The starting design is an 81-residue minibinder of strands and helices, modelled against an alpha-1,2-fucosyltransferase from Nocardioides. All structures and outcomes discussed here come from structure prediction rather than experiment, and real binding may differ.

Target sequence: MDRWLPVFGHRAAELVVEPGDVRLTDRRERGLHNEFGPHYDEHVLARFIEGFLEPSGILDPGRVPEALRVTDRDVVVNVRRGDYVTNEANWRSYGFDVDDYLRSALARSVDVGGPIRRILVVSDGIDWCEAHLGWLTDFCEVLDFEDTGQPPEVHLAVLAHAPRLVLANSTFSYWGGYLSAWRSSRPEQVVAPWFHVRTARDGAAWQLDPRWSIVKDIPTGWALPS

Starting binder sequence: GISMAYDEENDIIYIYFDFGGLKAKVVVDRKKKTIQPFLPPDLYKFFAEDDDEFIKLLLKLIGVEVDDDYNVTIHPAPPSN

Predicted complex (target, then binder):
């Protein structure tokens, strides 16, 4: 049995309260995420970033391995694989033609931020990306894929430190976008897909910063690939 | 700030966030392997139930590490004072 201090470390021990201080607010608001899209509040986002994420050290440049550091002439592309692909229900809900989206997204990135020197691909399925996304070199001088086995805090730090981004349709990716735009003050250089999930809002993502460059249409549509 | 409480009998960690009146709570039940964030509506909209990885990352940042088999259910909650 772990003692309180070893479980939470020294800083957590300063913050410990007794269980009797716990209060649960139980609201039955299921389905609310389908109706929150137009209520983007950048002040709430700023308080969360300033209050939690910045002090956590997640934005420390030292978290980004040297090989994964980028300049304002580079674009980081985040590709979601993982359980979106390996779980059939998730694939049916979240899947779309990634190649078709990435072509449109990189074209948009060039329109907004100019020519791309380097594309750096970051993914929870980087082996698949290496095998299937070589065509990205059509959009850049240098195409790099991150090394396998990077933990999620490194992935988030890489996204956050990239002023030019192409996002996936995932919450993790969106937080990379929020942090990137927070640091750069150029939200238009974050490119995101209009589509999030087939079962909500007719596919429309509700989490997107409206100042981002949103890819609304792709030639295949957001239909599930055959 | 961040504060934490531990219910040793039930093996439940309670985590409270308060950042300038933006208040949130996370309940980590280590026996059931569940994570239940209770987020104010204005913060809730930045999260989705389908991406457990970011929630687990936030917990890791404060020293609470959980296995991949924990289930996350995010709840909207009214702001508290």
């Amino acid at each position: 049995m772990d003692r309180w201090l070893p479980v939470f470390g020294h800083r957590a021990a300063e913050l410990v309260v007794e269980p009797g201080d716990v209060r649960l607010t139980d609201r039955r608001e299921r389905g609310l995420h389908n109706e929150f899209g137009p209520h983007y509040d950048e002040h709430v986002l700023a308080r969360f970033i300033e209050g939690f994420l910045e002090p956590s050290g997640i934005l420390d440049p030292g978290r980004v391995p040297e090989a994964l550091r980028v300049t304002d002439r580079d674009v980081v592309v985040n590709v979601r694989r993982g359980d979106y692909v390996t779980n059939e229900a998730n694939w049916r809900s979240y899947g779309f033609d990634v190649d078709d989206y990435l072509r449109s997204a990189l074209a948009r990135s060039v329109d907004v931020g100019g020519p791309i020197r380097r594309i750096l691909v970051v993914s929870d399925g980087i082996d698949w990306c290496e095998a299937h996304l070589g065509w990205l070199t059509d959009f850049c001088e240098v195409l790099d894929f991150e090394d396998t086995g990077q933990p999620p805090e490194v992935h988030l730090a890489v996204l956050a430190h990239a002023p030019r981004l192409v996002l996936a349709n995932s919450t993790f990716s969106y937080w990379g976008g929020y942090l990137s735009a927070w640091r750069s003050s150029r939200p238009e250089q974050v490119v995101a897909p209009w589509f999030h999930v087939r079962t909500a809002r007719d596919g429309a993502a509700w989490q997107l910063d409206p100042r981002w460059s949103i890819v609304k249409d792709i030639p295949t549509g957001w239909a599930l690939p055959s | 700030g961040i504060s934490m409480a531990y219910d040793e009998e039930n093996d439940i960690i309670y985590i409270y966030f308060d950042f300038g009146g933006l208040k949130a709570k996370v309940v980590v039940d280590r026996k059931k392997k569940t994570i239940q964030p209770f987020l104010p509506p204005d913060l809730y909209k930045f999260f989705a139930e389908d991406d457990d990885e970011f929630i687990k990352l936030l917990l890791k940042l404060i020293g609470v590490e959980v296995d991949d088999d924990y289930n996350v259910t995010i709840h909207p909650a009214p702001p508290s004072n």

The binder rests its strands against the target helix that carries V44, R47, F48 and F52. Binder F46, in the first helix, sits among target Y40, L45, W175 and Y178, and the following loop passes target Y84, Y94 and T171. The second helix runs from target F172 towards P152, E153 and L156. Mutations always refer to the binder. Each mutant is built on and compared with the current lead, which at first is the starting design.

F17→W enlarges a side chain on the second strand that lies against target F52. The mutation is predicted to be tolerated, with no clear gain, and the current lead stays. The binder moves somewhat, and the indole meets target F48 instead. Exchanging one aromatic partner for another probably leaves the balance much as it was.

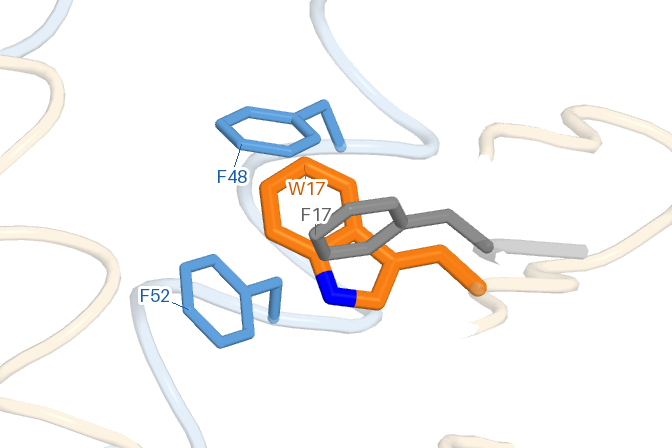
F17→W beside target F48 and F52, with the old side chain in gray, the new one in orange and target residues in blue. Dashes in these pictures mark polar contacts in a single prediction; only those that persist from model to model count as bonds in the text.

F46→Y adds a hydroxyl to the ring enclosed by target Y40, L45, W175 and Y178. This mutant is also predicted to be tolerated and does not displace the current lead. Tyrosine keeps those neighbours and the backbone hydrogen bond to target W175, while reaching target Q207 and hydrogen bonding to the backbone of target D41. The new bond may only repay the cost of taking the hydroxyl out of water.

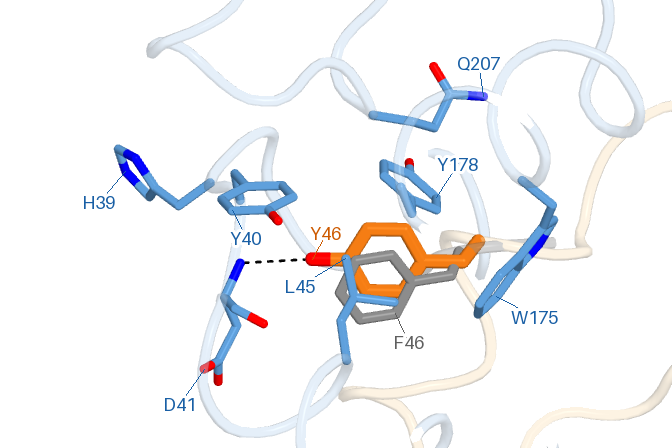
F46→Y among target Y40, D41, L45, W175, Y178 and Q207.

G20→K/F54→Y/L57→A alters a loop glycine whose backbone hydrogen bonds to target R47, together with two residues of the second helix. Of these, F54 touches target F172 and W175, and L57 touches target E153 and L156. The combination is predicted to be advantageous, and it becomes the current lead. K20 keeps the backbone bond, lies along target R47 and forms a salt bridge with target E50. Y54 adds target L156 to its contacts, while the smaller A57 sits against target P152 and E153. As the binder resettles, its F17 gains target F48 and G51, although its K45 and A48 each lose a hydrogen bond. The charge pair and the repacked helix are both plausible contributors, and their effects cannot be separated.

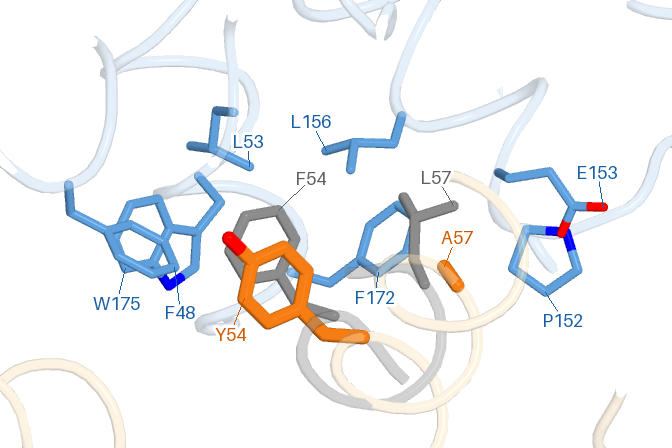
F54→Y and L57→A near target P152, E153, L156, F172 and W175.

Y6→W affects the first strand, where the current lead's tyrosine touches target W4 and F8. The prediction is that the change is tolerated but brings no benefit, so it is not kept. Tryptophan finds no consistent partner in the adjusted pose. Since losing the old contacts costs so little, this edge of the interface probably contributes little.

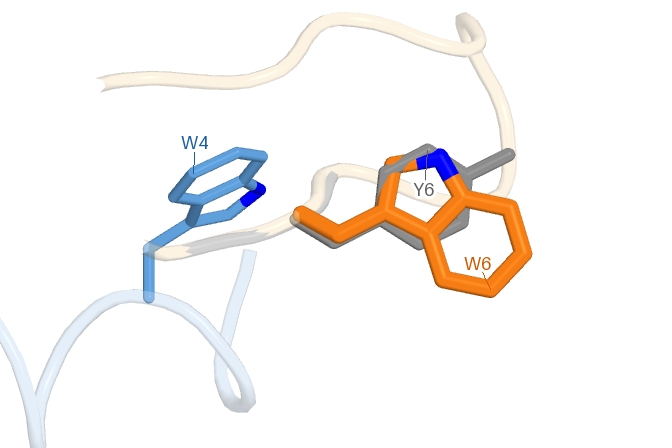
Y6→W near target W4, with the old binder overlaid on the new pose.

In F17→Y/K20→E, a ring touching target F48, G51 and F52 gains a hydroxyl, and the lysine paired with target E50 reverses its charge. The pair is predicted to be damaging. Y17 retains its neighbours and adds a hydrogen bond to the backbone of target R47, but E20 keeps only its backbone bond. Replacing a salt bridge with an acid near target E50 is a likely cause, though the tyrosine may share responsibility.

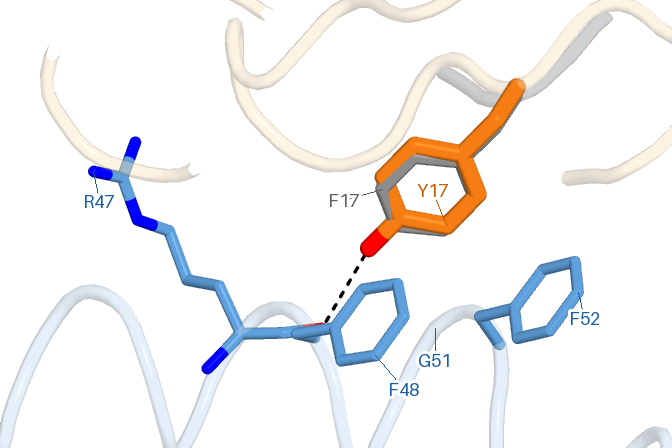
F17→Y against target R47, F48, G51 and F52.

F19→M/L43→V changes two hydrophobic residues facing the same target helix, with F19 against target R47, E50 and G51 and L43 against target V44 and F48. Here the predicted damage is severe. The binder can no longer be placed reliably, so there are no new contacts to interpret. A flexible methionine may cover the helix less well than a flat ring, and valine is both shorter than leucine and less favourable in a helix.

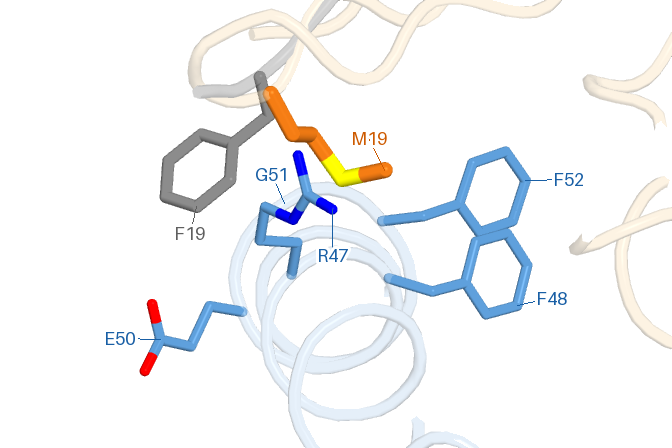
F19→M near target R47, E50 and G51, with the mutant overlaid on the earlier design's pose.

E49→D/E65→F shortens a loop glutamate that hydrogen bonds to target H196 and replaces another that only grazes target V7. The mutant is predicted to be strongly damaging. The binder adopts a different pose, in which D49 has no regular partner and F65 lies against target P152, E153, L156 and F172. That patch previously held the binder's second helix, so the new ring may be favouring a competing, poorer arrangement.

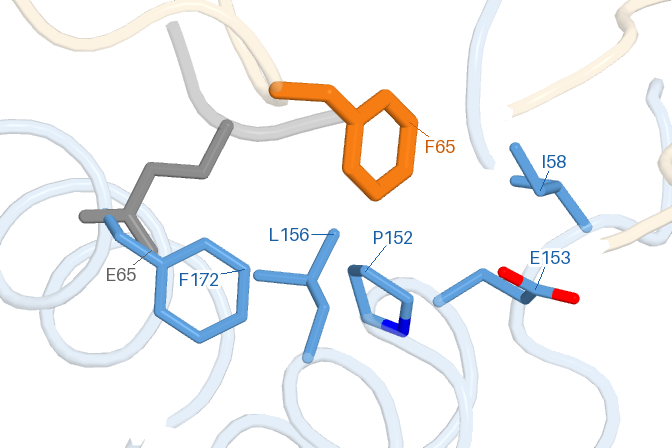
E65→F against target P152, E153, L156 and F172, with the old binder overlaid on the new pose.

I2→V/E49→K trims a first-strand residue touching target F52 and puts a positive charge in place of the glutamate bonded to target H196. Together these mutations are predicted to be highly damaging. V2 still reaches target F52, whereas K49 makes no lasting contact. The lost hydrogen bond or the reversed charge seems the likelier explanation, although neither mutation is tested alone.

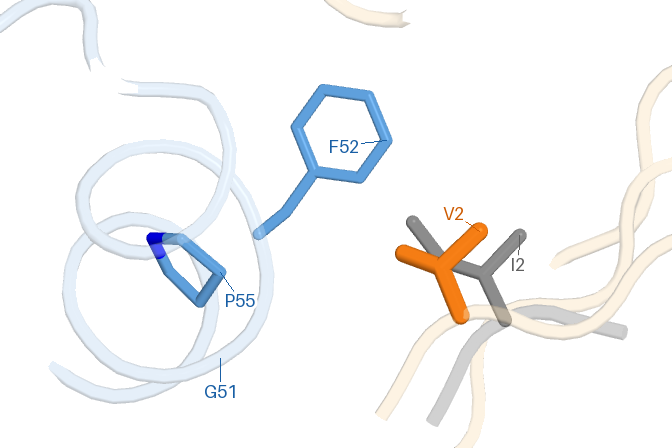
I2→V beside target G51, F52 and P55.

D51→S lies at the start of the second helix, where aspartate hydrogen bonds to target T171 and to the backbone of target F172. This single mutation is predicted to be advantageous and is carried forward in a new current lead. Serine keeps a hydrogen bond to target T171 and fits against it. Nearby, binder D50 gains a hydrogen bond to target Y84, and binder K45 and A48 both engage target W206. A smaller, uncharged residue probably lets the whole loop settle more closely, so the benefit may arise mostly through its neighbours.

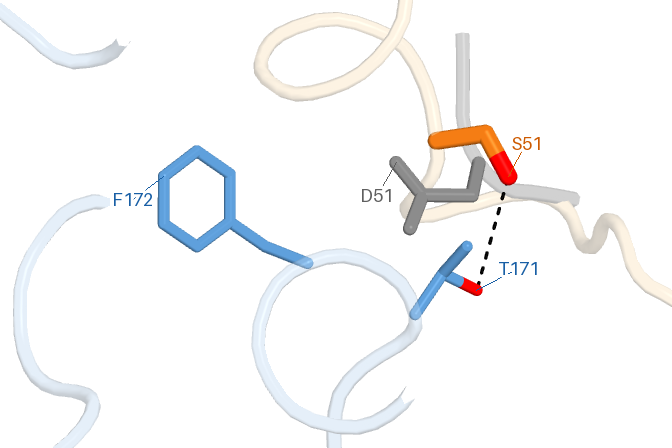
D51→S beside target T171 and F172.

D42→N/L43→V/K45→A changes three residues of the first helix. D42 touches target V44 and lies near the like charge of target D41, L43 touches target V44 and F48, and K45 meets target H39 while its backbone bonds to target W206. The outcome is predicted to be very damaging, and no dependable pose emerges. Any relief from removing the charge repulsion appears to be outweighed. L43→V has now featured in two mutants that lose their pose, which makes it a suspect without proving the case.

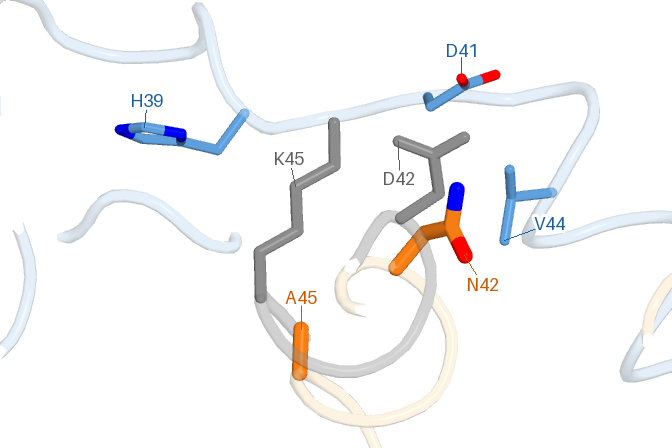
D42→N and K45→A near target H39, D41 and V44, with the mutant overlaid on the earlier design's pose.

F46→M/S51→D replaces the ring that now touches target Y40, D41, V44, L45, W175 and Y178, and returns aspartate to the position bonded to target T171. A heavily damaging effect is predicted. Methionine retains only target Y40, L45 and Y178, D51 touches target T171 without hydrogen bonding, and binder A48 loses target W206. The reversal undoes an earlier gain, and methionine probably adds to the loss by filling the aromatic pocket less fully than phenylalanine or tyrosine.

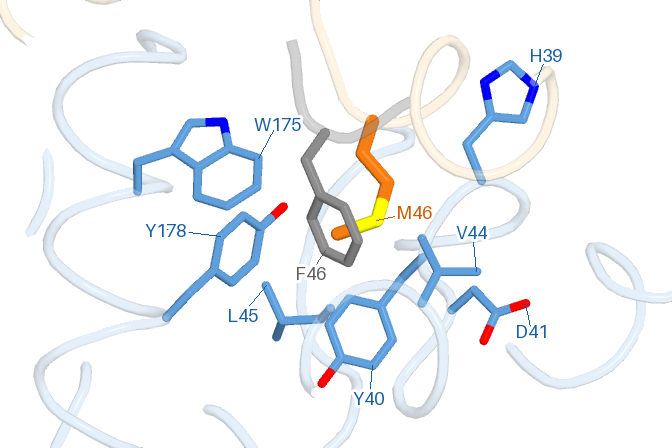
F46→M among target Y40, V44, L45, W175 and Y178.

S3→F/D7→E/L61→F combines two first-strand positions that lack regular target contacts with a second-helix leucine touching target I58 and E153. This mutant is predicted to be strongly damaging. F3 reaches target A12, E7 remains unengaged, and F61 extends to target S56, G57 and R63. Meanwhile, binder K45 and A48 both let go of target W206. The added bulk may tilt the binder, buying peripheral contacts at the expense of central ones.

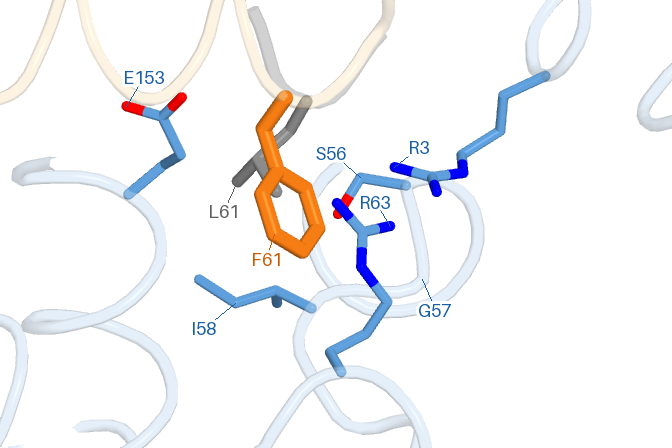
L61→F near target S56, G57, I58, R63 and E153, with the old binder overlaid on the new pose.

E49→R/P79→K introduces two positive charges, one where glutamate now only brushes target Y94 and one at a tail proline with no consistent contact. It is predicted to be damaging. Arginine likewise only brushes target Y94, and lysine finds no partner, so the contacts do not explain the result. Every replacement of E49 has appeared in a poorer mutant, though always alongside another mutation.

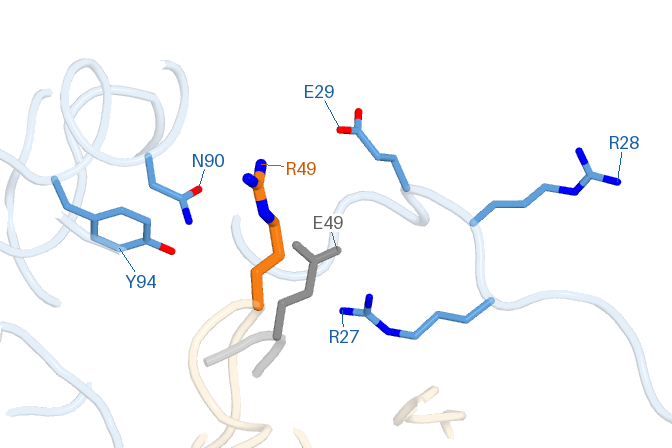
E49→R near target R27, R28, E29, N90 and Y94.

Y44→D exchanges a first-helix tyrosine, in marginal contact with target R28, for a small acid. The prediction for this lone mutation is that it is damaging. Aspartate makes an equally faint contact with target T25, which hardly accounts for the loss. The cause may lie within the binder, since aspartate is a poor helix former and adds negative charge close to binder D42.

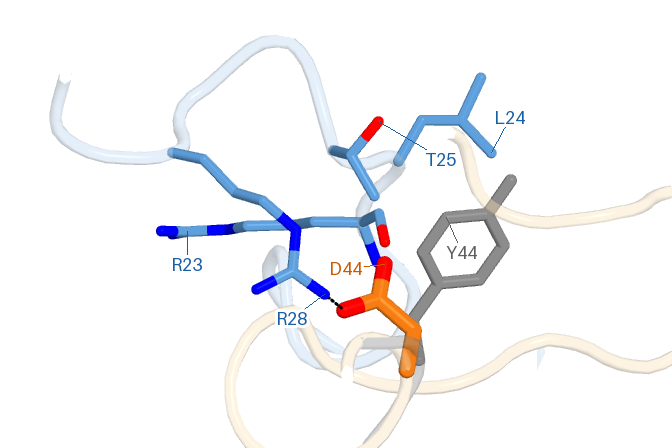
Y44→D near target R23, L24, T25 and R28.

A24→V/A57→R/P79→K enlarges the alanine facing target P152 and E153 and alters two residues without regular target contacts, in the third strand and the tail. These mutations are predicted to be severely damaging, leaving the binder's position uncertain. Arginine could in principle pair with target E153, but it may be too long for a site that has accommodated leucine and alanine. Valine might also disturb the binder's own packing.

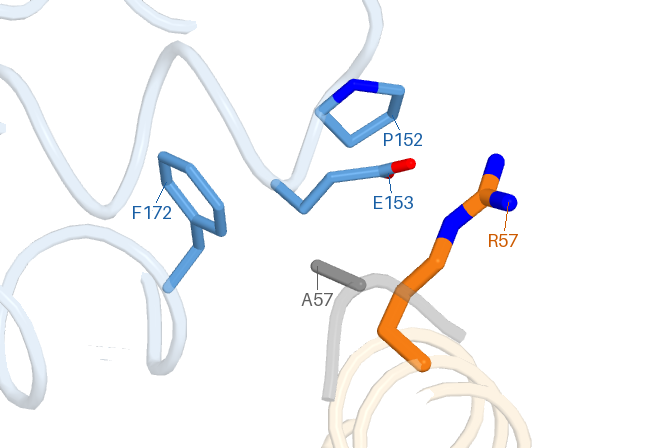
A57→R near target P152, E153 and F172.

I2→V/A48→P shortens the isoleucine against target F52 and places proline at the loop position touching target W206. The pair is predicted to be advantageous, and both mutations enter the current lead. V2 keeps its contact, P48 touches target T171 as well as W206, and binder F47 gains target F48, while binder F46 gives up target D41 and V44. Proline plausibly stiffens the loop in a suitable shape, although its effect is not isolated. The result also shows that valine is acceptable at position 2 in this setting, adding to the suspicion that E49→K caused the earlier loss.

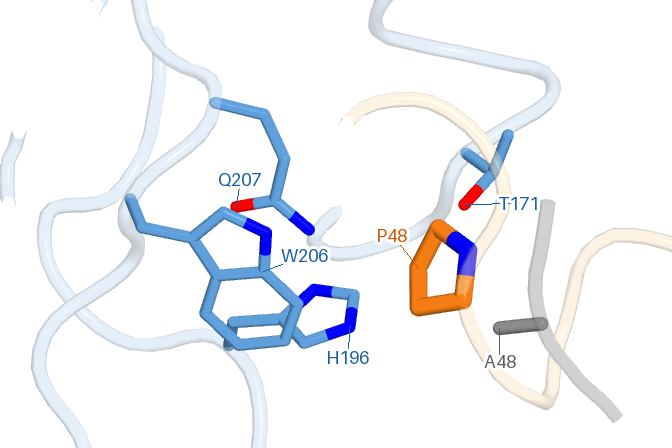
A48→P among target T171, H196, W206 and Q207.

F19→E/D50→Y/L58→Q changes the character of three interface residues. F19 covers target R47, E50 and G51, D50 hydrogen bonds to target Y84 and T171 and touches target Y94, and L58 meets target F48 and F52. The predicted effect is severely damaging, with no trustworthy placement of the binder. Each mutation offers a possible reason: glutamate brings like charge towards target E50, tyrosine is too large to reproduce the aspartate's bonding geometry, and glutamine puts a polar group against aromatic rings.

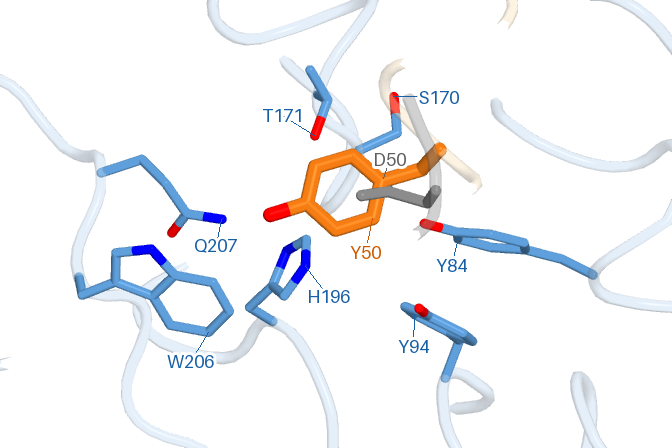
D50→Y near target Y84, Y94 and T171, with the mutant overlaid on the earlier design's pose.

S3→T/F47→R pairs a conservative change at a position without regular target contact with replacement of the loop ring touching target F48 and W175. This mutant, too, is predicted to be strongly damaging, and its pose cannot be assigned with confidence. Placing a charged side chain against two aromatic residues in the middle of the interface seems a more probable cause than the added methyl group at position 3.

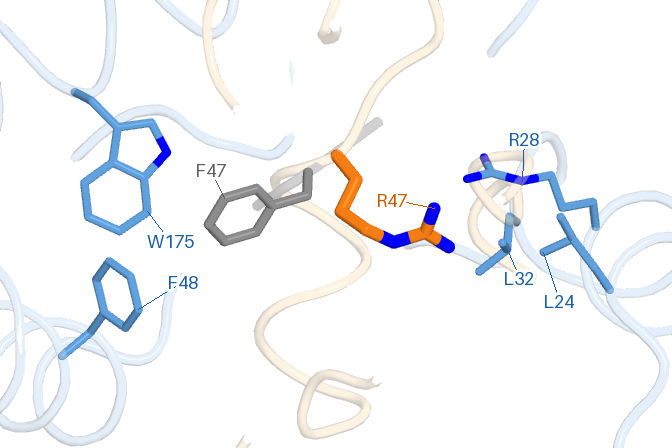
F47→R near target L32, F48 and W175, with the mutant overlaid on the earlier design's pose.

The best design overall carries I2→V/G20→K/A48→P/D51→S/F54→Y/L57→A. It is predicted to be far better than the starting design, and its interface is modelled with confidence.

Final binder sequence: GVSMAYDEENDIIYIYFDFKGLKAKVVVDRKKKTIQPFLPPDLYKFFPEDSDEYIKALLKLIGVEVDDDYNVTIHPAPPSN

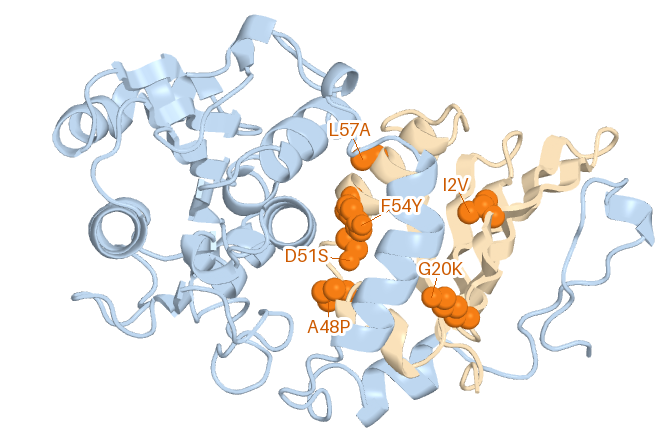
The whole final complex, with the target in pale blue, the binder in pale orange and side chains that differ from the start as orange spheres.

The predictions favour a binder that covers the target's aromatic surface with hydrophobic side chains. Binder F17, F19, L22, L43 and L58 line the helix bearing target V44, F48 and F52, while binder F46, F47 and Y54 gather around target W175. Position 46 accepts phenylalanine or tyrosine, and tryptophan is tolerated at 17, neither alternative bringing a gain. Around this core, the favoured design has lysine at 20 to pair with target E50, aspartate at 50 to bond with target Y84 and T171, and compact residues at 48 and 57. A small neutral residue at 51 is the only gain traced to a single mutation, even though that serine has no consistent target contact in the final model.

The predictions disfavour aspartate at 44 or 51. Less certainly, because the mutations came in groups, they argue against replacing the rings at 19, 46 and 47 with flexible or charged side chains, shortening L43, placing an acid at 20, changing E49, or adding bulk at 50, 57, 61 and 65. Extra contacts at the rim appear to be worth little against this target if they disturb the central loop beside target T171, W175 and W206.